Designing a minibinder against a MarR family regulator from Microbacterium

A tryptophan sits on a helix near the start of this target, a putative MarR family transcriptional regulator from Microbacterium. The site around it also takes in a short loop and a helix rich in lysine and arginine. The binder is a helical protein of 71 residues. All structures and outcomes here are computed, and no affinity has been measured.

Target sequence: MDFLHALVRLETTLWSRVEHGLAERGALGLGSLLALRILSRREGAGRVLDVSEELSITVGAASKVVDRLVRGGLVVRRPHPTDGRSSLVSLTPAGDDALTVAGRIAEEQVAAFVGADGLAAIPQLRRLQHLVDGGAAVPA

Starting binder: SELEVLIYATAFIRTFRLLEPDEIDDDEARDLGRIFKRAMREAGDDSYDDEDDIPTADDLEDMYEILLKLL

Co-folded model of the target and the binder:
């Protein structure tokens, strides 16, 4: 279990350090930042389910995070055009600005914590993520 | 087992750190409490098994700190 335990400890420690750095700068919390980033990548077609899946939390918890973003004026919900049970979530201009500011701070905190050598591991982390995502189309 | 400790502790930690205190209703608090008890039992500590109440916000924060230390 050494690999999985090390990964969990690193992620948990890093989360705490980045969250502290965001709070010191009066910026958006890390959970809200990550949710905004997920929704921003969907370019107006984001859903609560996307947040739930990418953050590995329940749909109920993801819905509460999105509701917080709505209350803060950072996103808007609108009805899905063909599925009345779901909503589309898109960033407002304030949401785009908050994502940019908090994103820069988070990147600075990560770089300060892990250093250049730690940042050089990003390609390896991406490869591991592709394997976990089921790699059915594994290159020969 | 060590794997089950990691699974349940991670589930608690990921959910708790994303939610504001006022976003944790009684159902969420109860679920987090159950996950905590399961993590502790798998770690060999069944002293929390007799808690049937819905955890308070302070209880959840204490549980969060305990699980961080287990990792």
């Amino acid at each position: 279990m050494d690999f999985l335990h090390a990964l969990v400890r690193l992620e948990t420690t890093l989360w705490s350090r980045v969250e502290h750095g965001l709070a010191e700068r009066g910026a958006l919390g890390l959970g809200s930042l990550l949710a905004l980033r997920i929704l921003s990548r969907r370019e107006g077609a984001g859903r609560v389910l996307d947040v739930s899946e990418e953050l590995s939390i329940t749909v109920g918890a993801a819905s509460k995070v999105v509701d917080r973003l709505v209350r803060g004026g950072l996103v808007v919900r609108r009805p899905h055009p063909t599925d009345g049970r779901s909503s589309l979530v898109s960033l407002t201009p304030a949401g785009d600005d908050a994502l940019t500011v908090a994103g820069r701070i988070a990147e600075e905190q990560v770089a300060a914590f892990v250093g250049a050598d730690g940042l050089a591991a990003i390609p390896q982390l991406r490869r591991l993520q592709h394997l976990v995502d089921g790699g059915a189309a594994v290159p020969a | 087992s060590e794997l089950e400790v990691l699974i349940y502790a991670t589930a608690f930690i990921r959910t708790f750190r994303l939610l504001e205190p006022d976003e944790i209703d009684d159902d969420e608090a109860r679920d987090l409490g159950r996950i905590f008890k399961r993590a502790m039992r798998e770690a060999g500590d069944d002293s929390y098994d007799d808690e049937d109440d819905i955890p308070t916000a302070d209880d959840l924060e204490d549980m969060y700190e305990i699980l961080l230390k287990l990792l």

Each variant is made from the best design so far, called the parent, and compared with it.

1. Is it fair to say that changing the binder's Ala11 to Glu outperforms the parent in predicted binding? Yes, it does, and the change is carried forward. Ala11, in the first helix, has no steady contact, whereas Glu just reaches the target's loop at Ser56 and Thr58. Elsewhere, binder Arg14 gains a hydrogen bond to the backbone of target Leu55, and binder Glu28 trades its salt bridge with Lys64 for contacts with Gly60 and Ala61. The benefit may come from this resettling, since Glu11 itself touches so lightly.

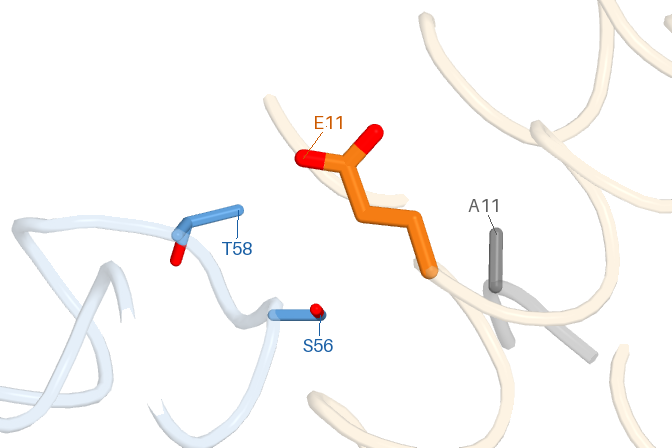
Binder Ala11 to Glu beside target Ser56 and Thr58, with the old side chain gray, the new one orange and target residues blue. These views use one predicted model apiece and draw its polar contacts as dashes; the text goes by what most predictions agree on, which may be fewer bonds.

2. Do Leu6 to Ile and Leu18 to Phe together favour or disfavour binding? They are predicted to do neither, so the parent stays. Both lie in the first helix. Ile6 keeps the target's His5 but loses Met1 and Leu4, while Phe18 adds target Leu55 to the leucine's contacts with Trp15, Gly31 and Ile57. The changes may offset each other, or both may matter little.

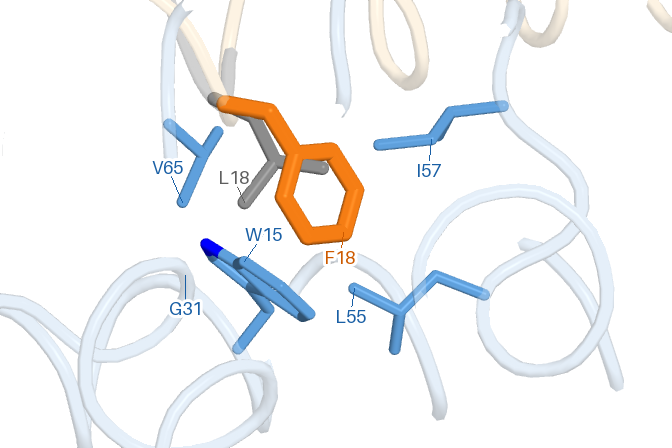
Binder Leu18 to Phe among target Trp15, Gly31, Leu55, Ile57 and Val65.

3. After Leu6 to Val and Glu28 to Ile, how well does the binder bind? Better than before, by prediction, and this variant becomes the parent. Val6 touches only the target's Leu4. In the second helix, Ile28 gives up the glutamate's hydrogen bond to target Ala61 and rests against Gly60 and Lys64. Glycine leaves a helix surface exposed and lysine has a long hydrocarbon stem, so a nonpolar side chain plausibly suits this spot. Binder Arg14 also gains a salt bridge with target Glu11.

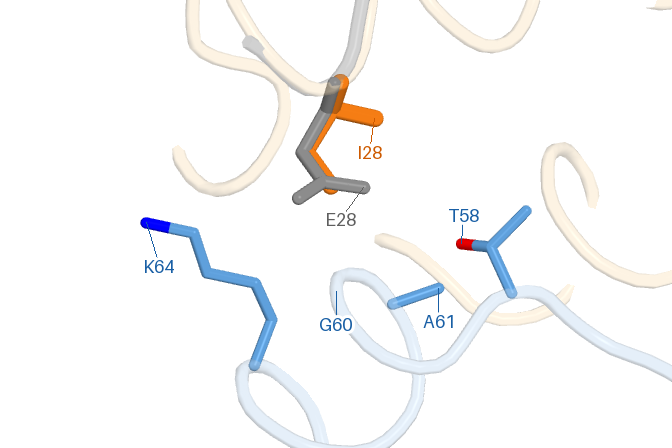
Binder Glu28 to Ile near target Thr58, Gly60, Ala61 and Lys64.

4. Could Glu23 to Phe with Leu71 to Ile cost the binder some of its grip? Yes, the predicted grip loosens greatly, and the pair is dropped. No reliable bound arrangement emerges. In the parent, Glu23 reaches from a loop to form salt bridges with the target's Arg68 and Arg71, and the binder's terminal Leu71 touches target Val8. Phenylalanine cannot pair with those charges, which is a likely cause, though the change is not tested alone.

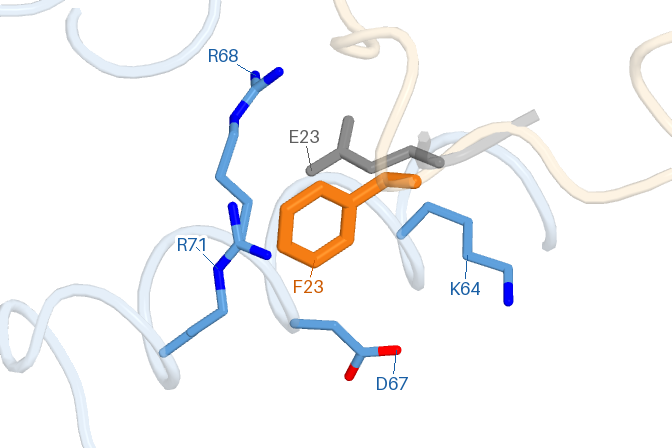
Binder Glu23 to Phe near target Lys64, Asp67, Arg68 and Arg71.

5. Relative to the parent, would Thr15 to Phe and Ile28 to Phe be expected to raise or lower binding? Lower it, most likely by a wide margin, so neither is kept. Thr15, in the first helix, hydrogen bonds to the backbone of target Thr58. Phe15 stays against Ile57 and Thr58 but has no hydroxyl for that bond. Phe28 leaves the target's Gly60 and Lys64 for Ala61. The rings may be too bulky for this close approach.

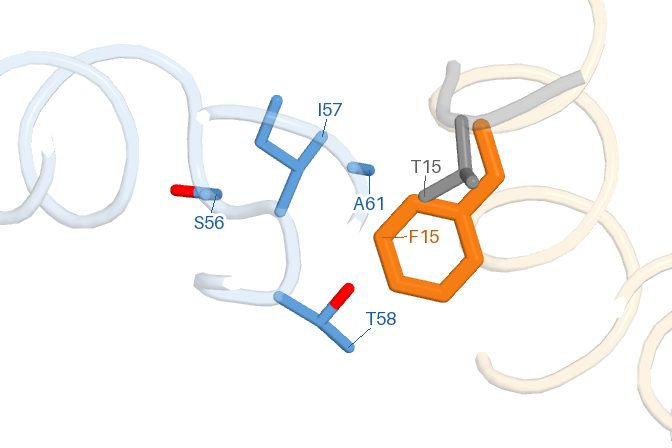
Binder Thr15 to Phe near target Ser56, Ile57, Thr58 and Ala61.

6. Does a variant with Leu18 to Phe and Ile28 to Glu outperform the parent? No, it is predicted to fall far short and is set aside. Phe18 adds contacts with the target's Leu55 and Val65. Glu28 forms a salt bridge with Lys64 but leaves Gly60, and binder Thr15 loses its hold on Ile57 and Thr58. Since Phe18 appears in variant 2 without evident harm, suspicion leans toward the loss of Ile28, although the background differs.

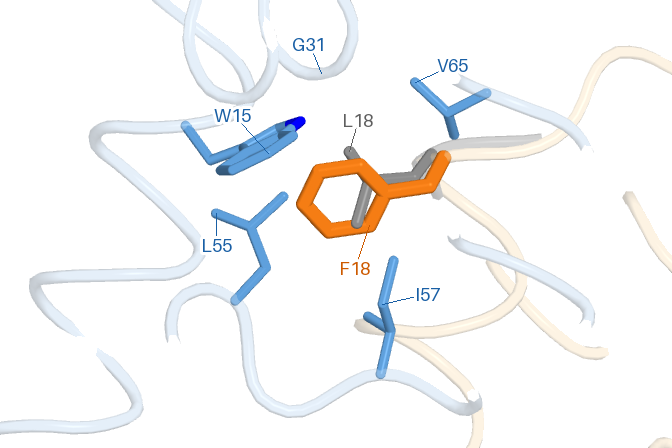
Binder Leu18 to Phe with target Trp15, Gly31, Leu55, Ile57 and Val65.

7. Is binding favoured or disfavoured by Thr15 to Met with Arg17 to Trp? It is disfavoured in the prediction, and the parent stands. Met15 lies against the target's Ile57, Thr58 and Ala61 without the threonine's hydrogen bond. Trp17, on the same helix, keeps target Trp15 and adds Thr12, but loses the arginine's salt bridge with target Glu11. Either change could be responsible, though the missing bond to Thr58 recurs from variants 5 and 6.

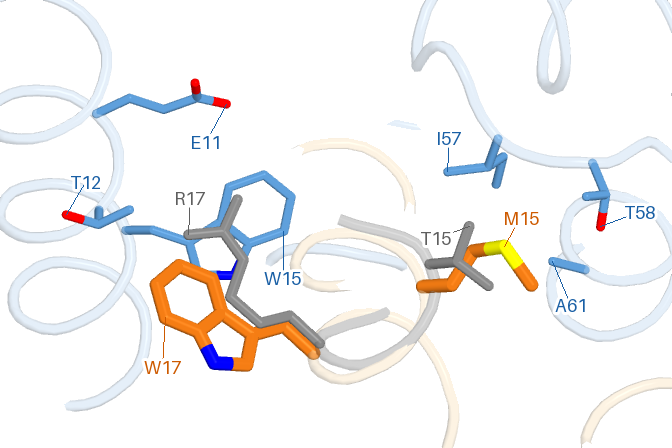
Binder Thr15 to Met and Arg17 to Trp near target Glu11, Thr12, Trp15, Ile57, Thr58 and Ala61.

8. How well does the binder bind after Arg14 to Trp and Glu23 to Trp? Probably far less well, as the prediction finds no dependable placement, and the variant is discarded. In the parent, Arg14 reaches from the first helix to pair with the target's Glu11 and hydrogen bond to Ser56, while Glu23 pairs with Arg68 and Arg71. Large neutral rings remove both charges at once, so their separate costs are unknown.

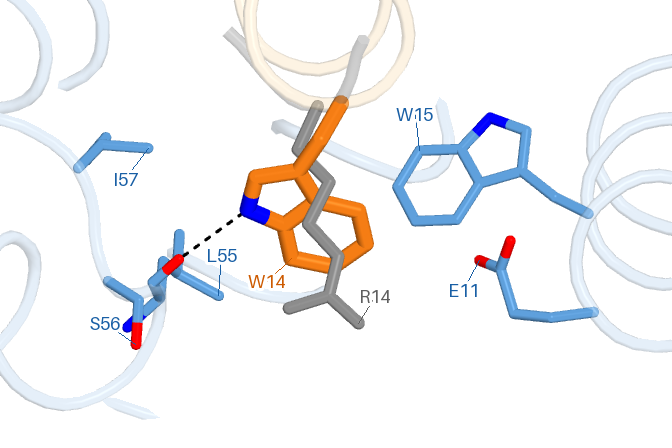
Binder Arg14 to Trp near target Glu11, Trp15, Leu55, Ser56 and Ile57.

9. Might Glu2 to Gln with Glu23 to Asp loosen the binder's grip? Yes, the modelled grip is much weaker, and the parent remains. Gln2, at the start of the first helix, only grazes the target's Met1, which the glutamate lies against. Asp23 keeps the salt bridges with target Arg68 and Arg71, while binder Leu19 slips off Lys64. These modest shifts hardly explain so large a drop.

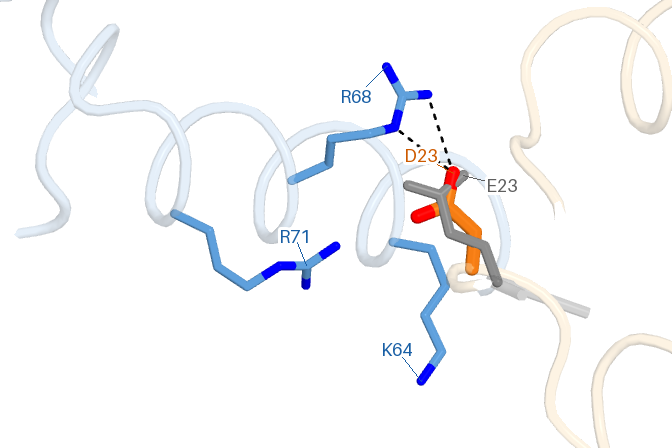
Binder Glu23 to Asp facing target Lys64, Arg68 and Arg71.

10. Would Glu23 to Asp alone be expected to raise or lower binding? Lower it sharply, so Glu23 stays. This change is enough by itself to produce a loss like that of variant 9. Aspartate still touches the target's Lys64 and pairs with Arg68 and Arg71, so the contacts offer no explanation. Being one carbon shorter, it may reach the arginines only with poorer geometry or a strained loop.

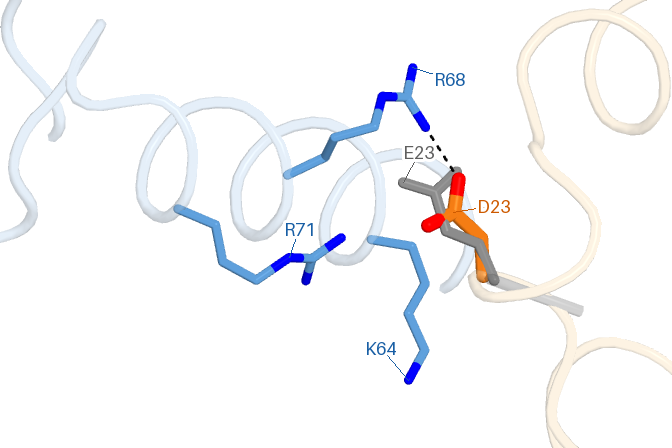
Binder Glu23 to Asp with target Lys64, Arg68 and Arg71.

11. Is it fair to say that Leu19 to Glu with Glu20 to Asp beats the parent? No, predicted binding is far poorer, and both changes are dropped. In the loop after the first helix, Glu19 replaces the leucine's nonpolar contact with target Ala61 and Lys64 by a salt bridge to Lys64. Asp20 loses the glutamate's salt bridge with Arg68, and binder Leu18 loses its backbone hydrogen bond to that arginine. The new charge pair apparently cannot make up for a less well seated loop.

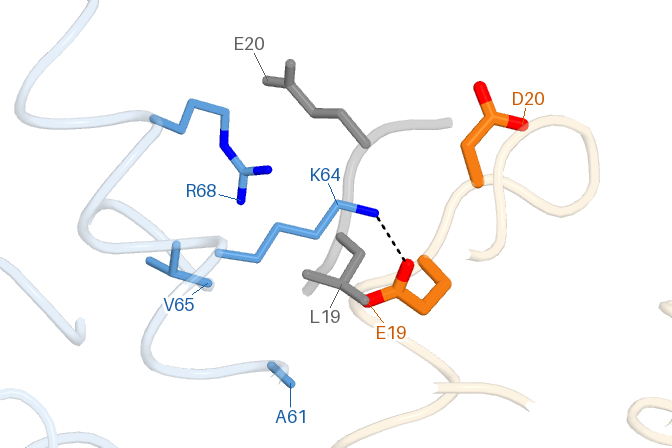
Binder Leu19 to Glu and Glu20 to Asp near target Ala61, Lys64, Val65 and Arg68.

12. Do Glu2 to Arg and Arg14 to His help or hinder binding? Neither, as far as the prediction goes, and the parent is retained. Arg2 touches the target's Met1 just as glutamate does, despite the reversed charge. His14 gives up the arginine's links to target Glu11 and Ser56 but hydrogen bonds to the backbone of Leu55. The salt bridge therefore seems dispensable, perhaps because another polar contact replaces it.

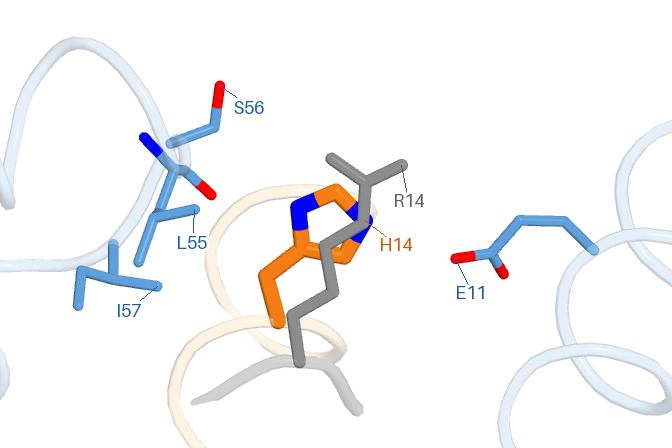
Binder Arg14 to His near target Glu11, Leu55, Ser56 and Ile57.

13. With the binder's Glu11 changed to Leu and Glu23 to Tyr, how well does it bind? Much less well, by prediction, and the variant is not kept. It has no trustworthy bound structure. The parent's Glu11 rests against target Thr58, but the effect of leucine there cannot be separated out. Tyr23 removes the charge facing target Arg68 and Arg71, and this result matches those of the other variants with a ring at that position.

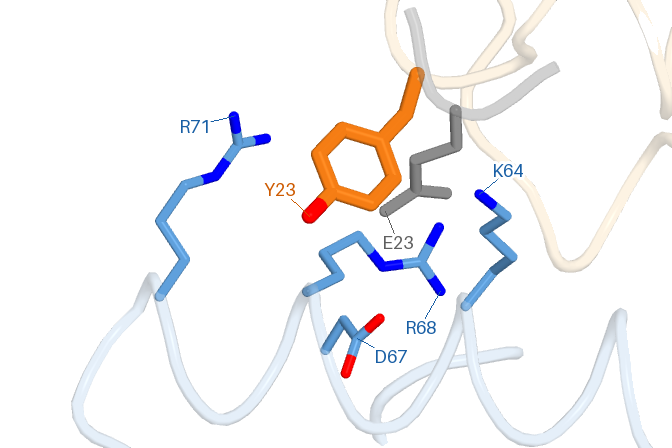
Binder Glu23 to Tyr near target Lys64, Asp67, Arg68 and Arg71.

14. Could Val6 to Leu cost the binder some grip? Yes, the computed grip loosens, so valine stays. Leucine reaches the target's Met1 and His5 as well as Leu4, yet the wider contact does not pay. Valine may let the first helix sit more comfortably against the target. This single reversal suggests that Val6 contributes to the gain in variant 3.

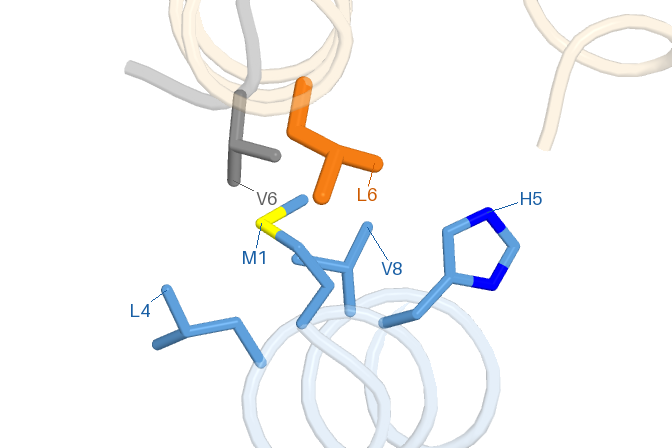
Binder Val6 to Leu beside target Met1, Leu4, His5 and Val8.

15. Compared with the parent, would Arg17 to Gln and Leu18 to Ala be expected to raise or lower binding? Raise it, most likely, and both are carried forward. Gln17 stays against the target's Trp15 without the salt bridge to target Glu11. Ala18 lets go of Trp15 and Gly31 but keeps Ile57 and the backbone hydrogen bond to Arg68. In the third helix, binder Leu68 now meets target Thr12. Smaller side chains may let the binder settle differently, but neither change can be credited alone.

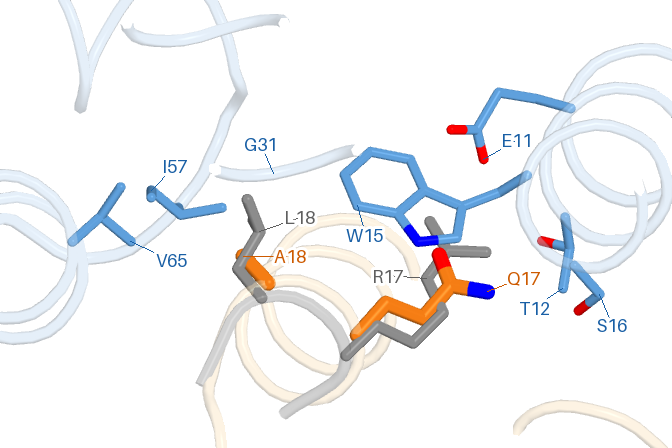
Binder Arg17 to Gln and Leu18 to Ala near target Glu11, Thr12, Trp15, Gly31 and Ile57.

16. Does the Leu70 to Ala variant outperform the parent? No, predicted performance is on par, and leucine is retained. Leu70, in the third helix, only brushes the target's His5, and alanine makes no lasting contact. A side chain so far out on the rim probably has little to lose.

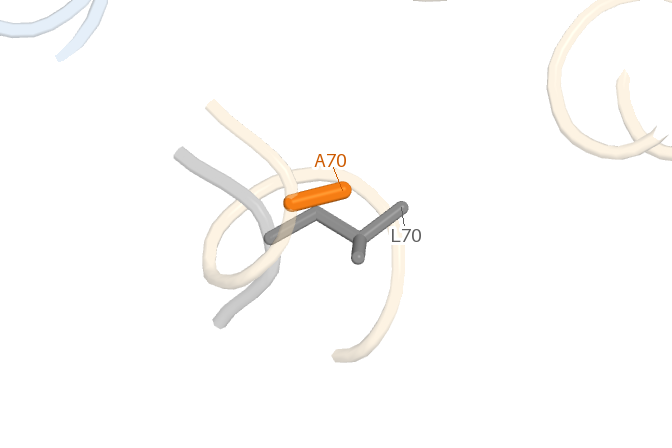
Binder Leu70 to Ala, with no target residue close enough to be drawn.

17. Do Leu19 to Lys and Ile28 to Met favour or disfavour binding? They strongly disfavour it in the prediction, which yields no credible complex, so the parent stays. The parent's Leu19 and Ile28 both lie against the target's Lys64, with Ala61 and Gly60 as their other respective partners. Lys19 brings a positive charge to an already positive surface, and flexible methionine may fit less snugly than isoleucine. Either could contribute.

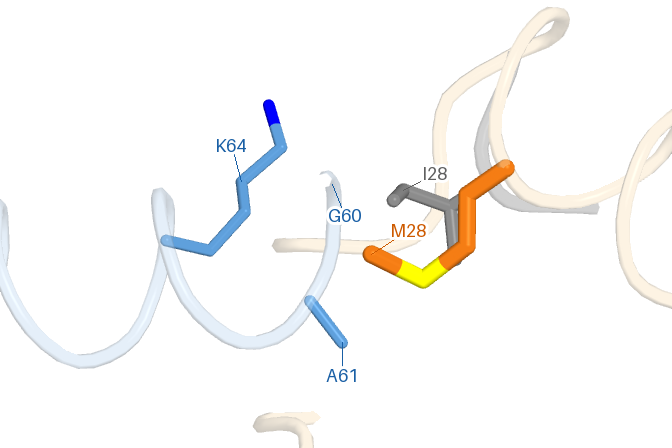
Binder Ile28 to Met near target Gly60, Ala61 and Lys64.

The best design overall is variant 15, which carries Leu6 to Val, Ala11 to Glu, Arg17 to Gln, Leu18 to Ala and Glu28 to Ile. It is predicted to bind far better than the starting design, with a confidently modelled interface.

Final binder: SELEVVIYATEFIRTFQALEPDEIDDDIARDLGRIFKRAMREAGDDSYDDEDDIPTADDLEDMYEILLKLL

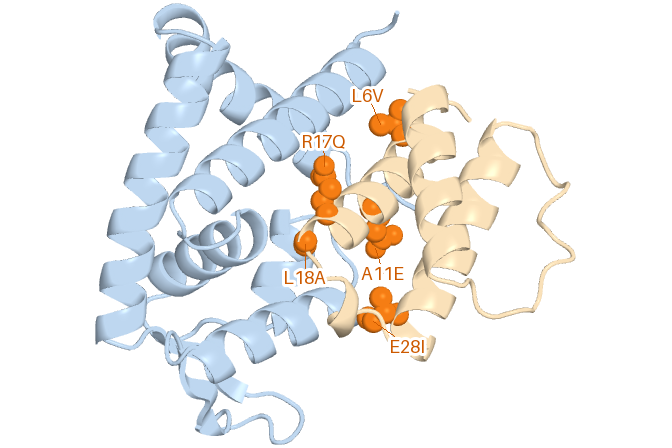
The whole final complex, with the target pale blue, the binder pale orange and the side chains that differ from the start as orange spheres.

What does this target want from a binder? At its basic helix, the predictions favour acidic side chains alongside nonpolar ones. Binder Glu23 pairs with target Arg68 and Arg71, and Asp25 with Lys64, while Leu19 and Ile28 cover Gly60, Ala61 and Lys64. At the target's loop, they favour Thr15, with its hydrogen bond to the backbone of Thr58, and Glu at binder position 11.

Around the target's Trp15, the favoured set is Arg14, Gln17 and Ala18, though His appears tolerable at 14. Further along that target helix, the compact Val6 is preferred to leucine against Leu4, and the binder's Leu68 and Leu71 complete the contact. Positions 2 and 70 seem permissive.

The predictions argue most clearly against replacing Glu23, even with Asp. On the weaker evidence of paired changes, they also discourage large side chains at 15, a charge at 19 and substitutes for Ile28. More contacts or an extra salt bridge do not by themselves mean better predicted binding.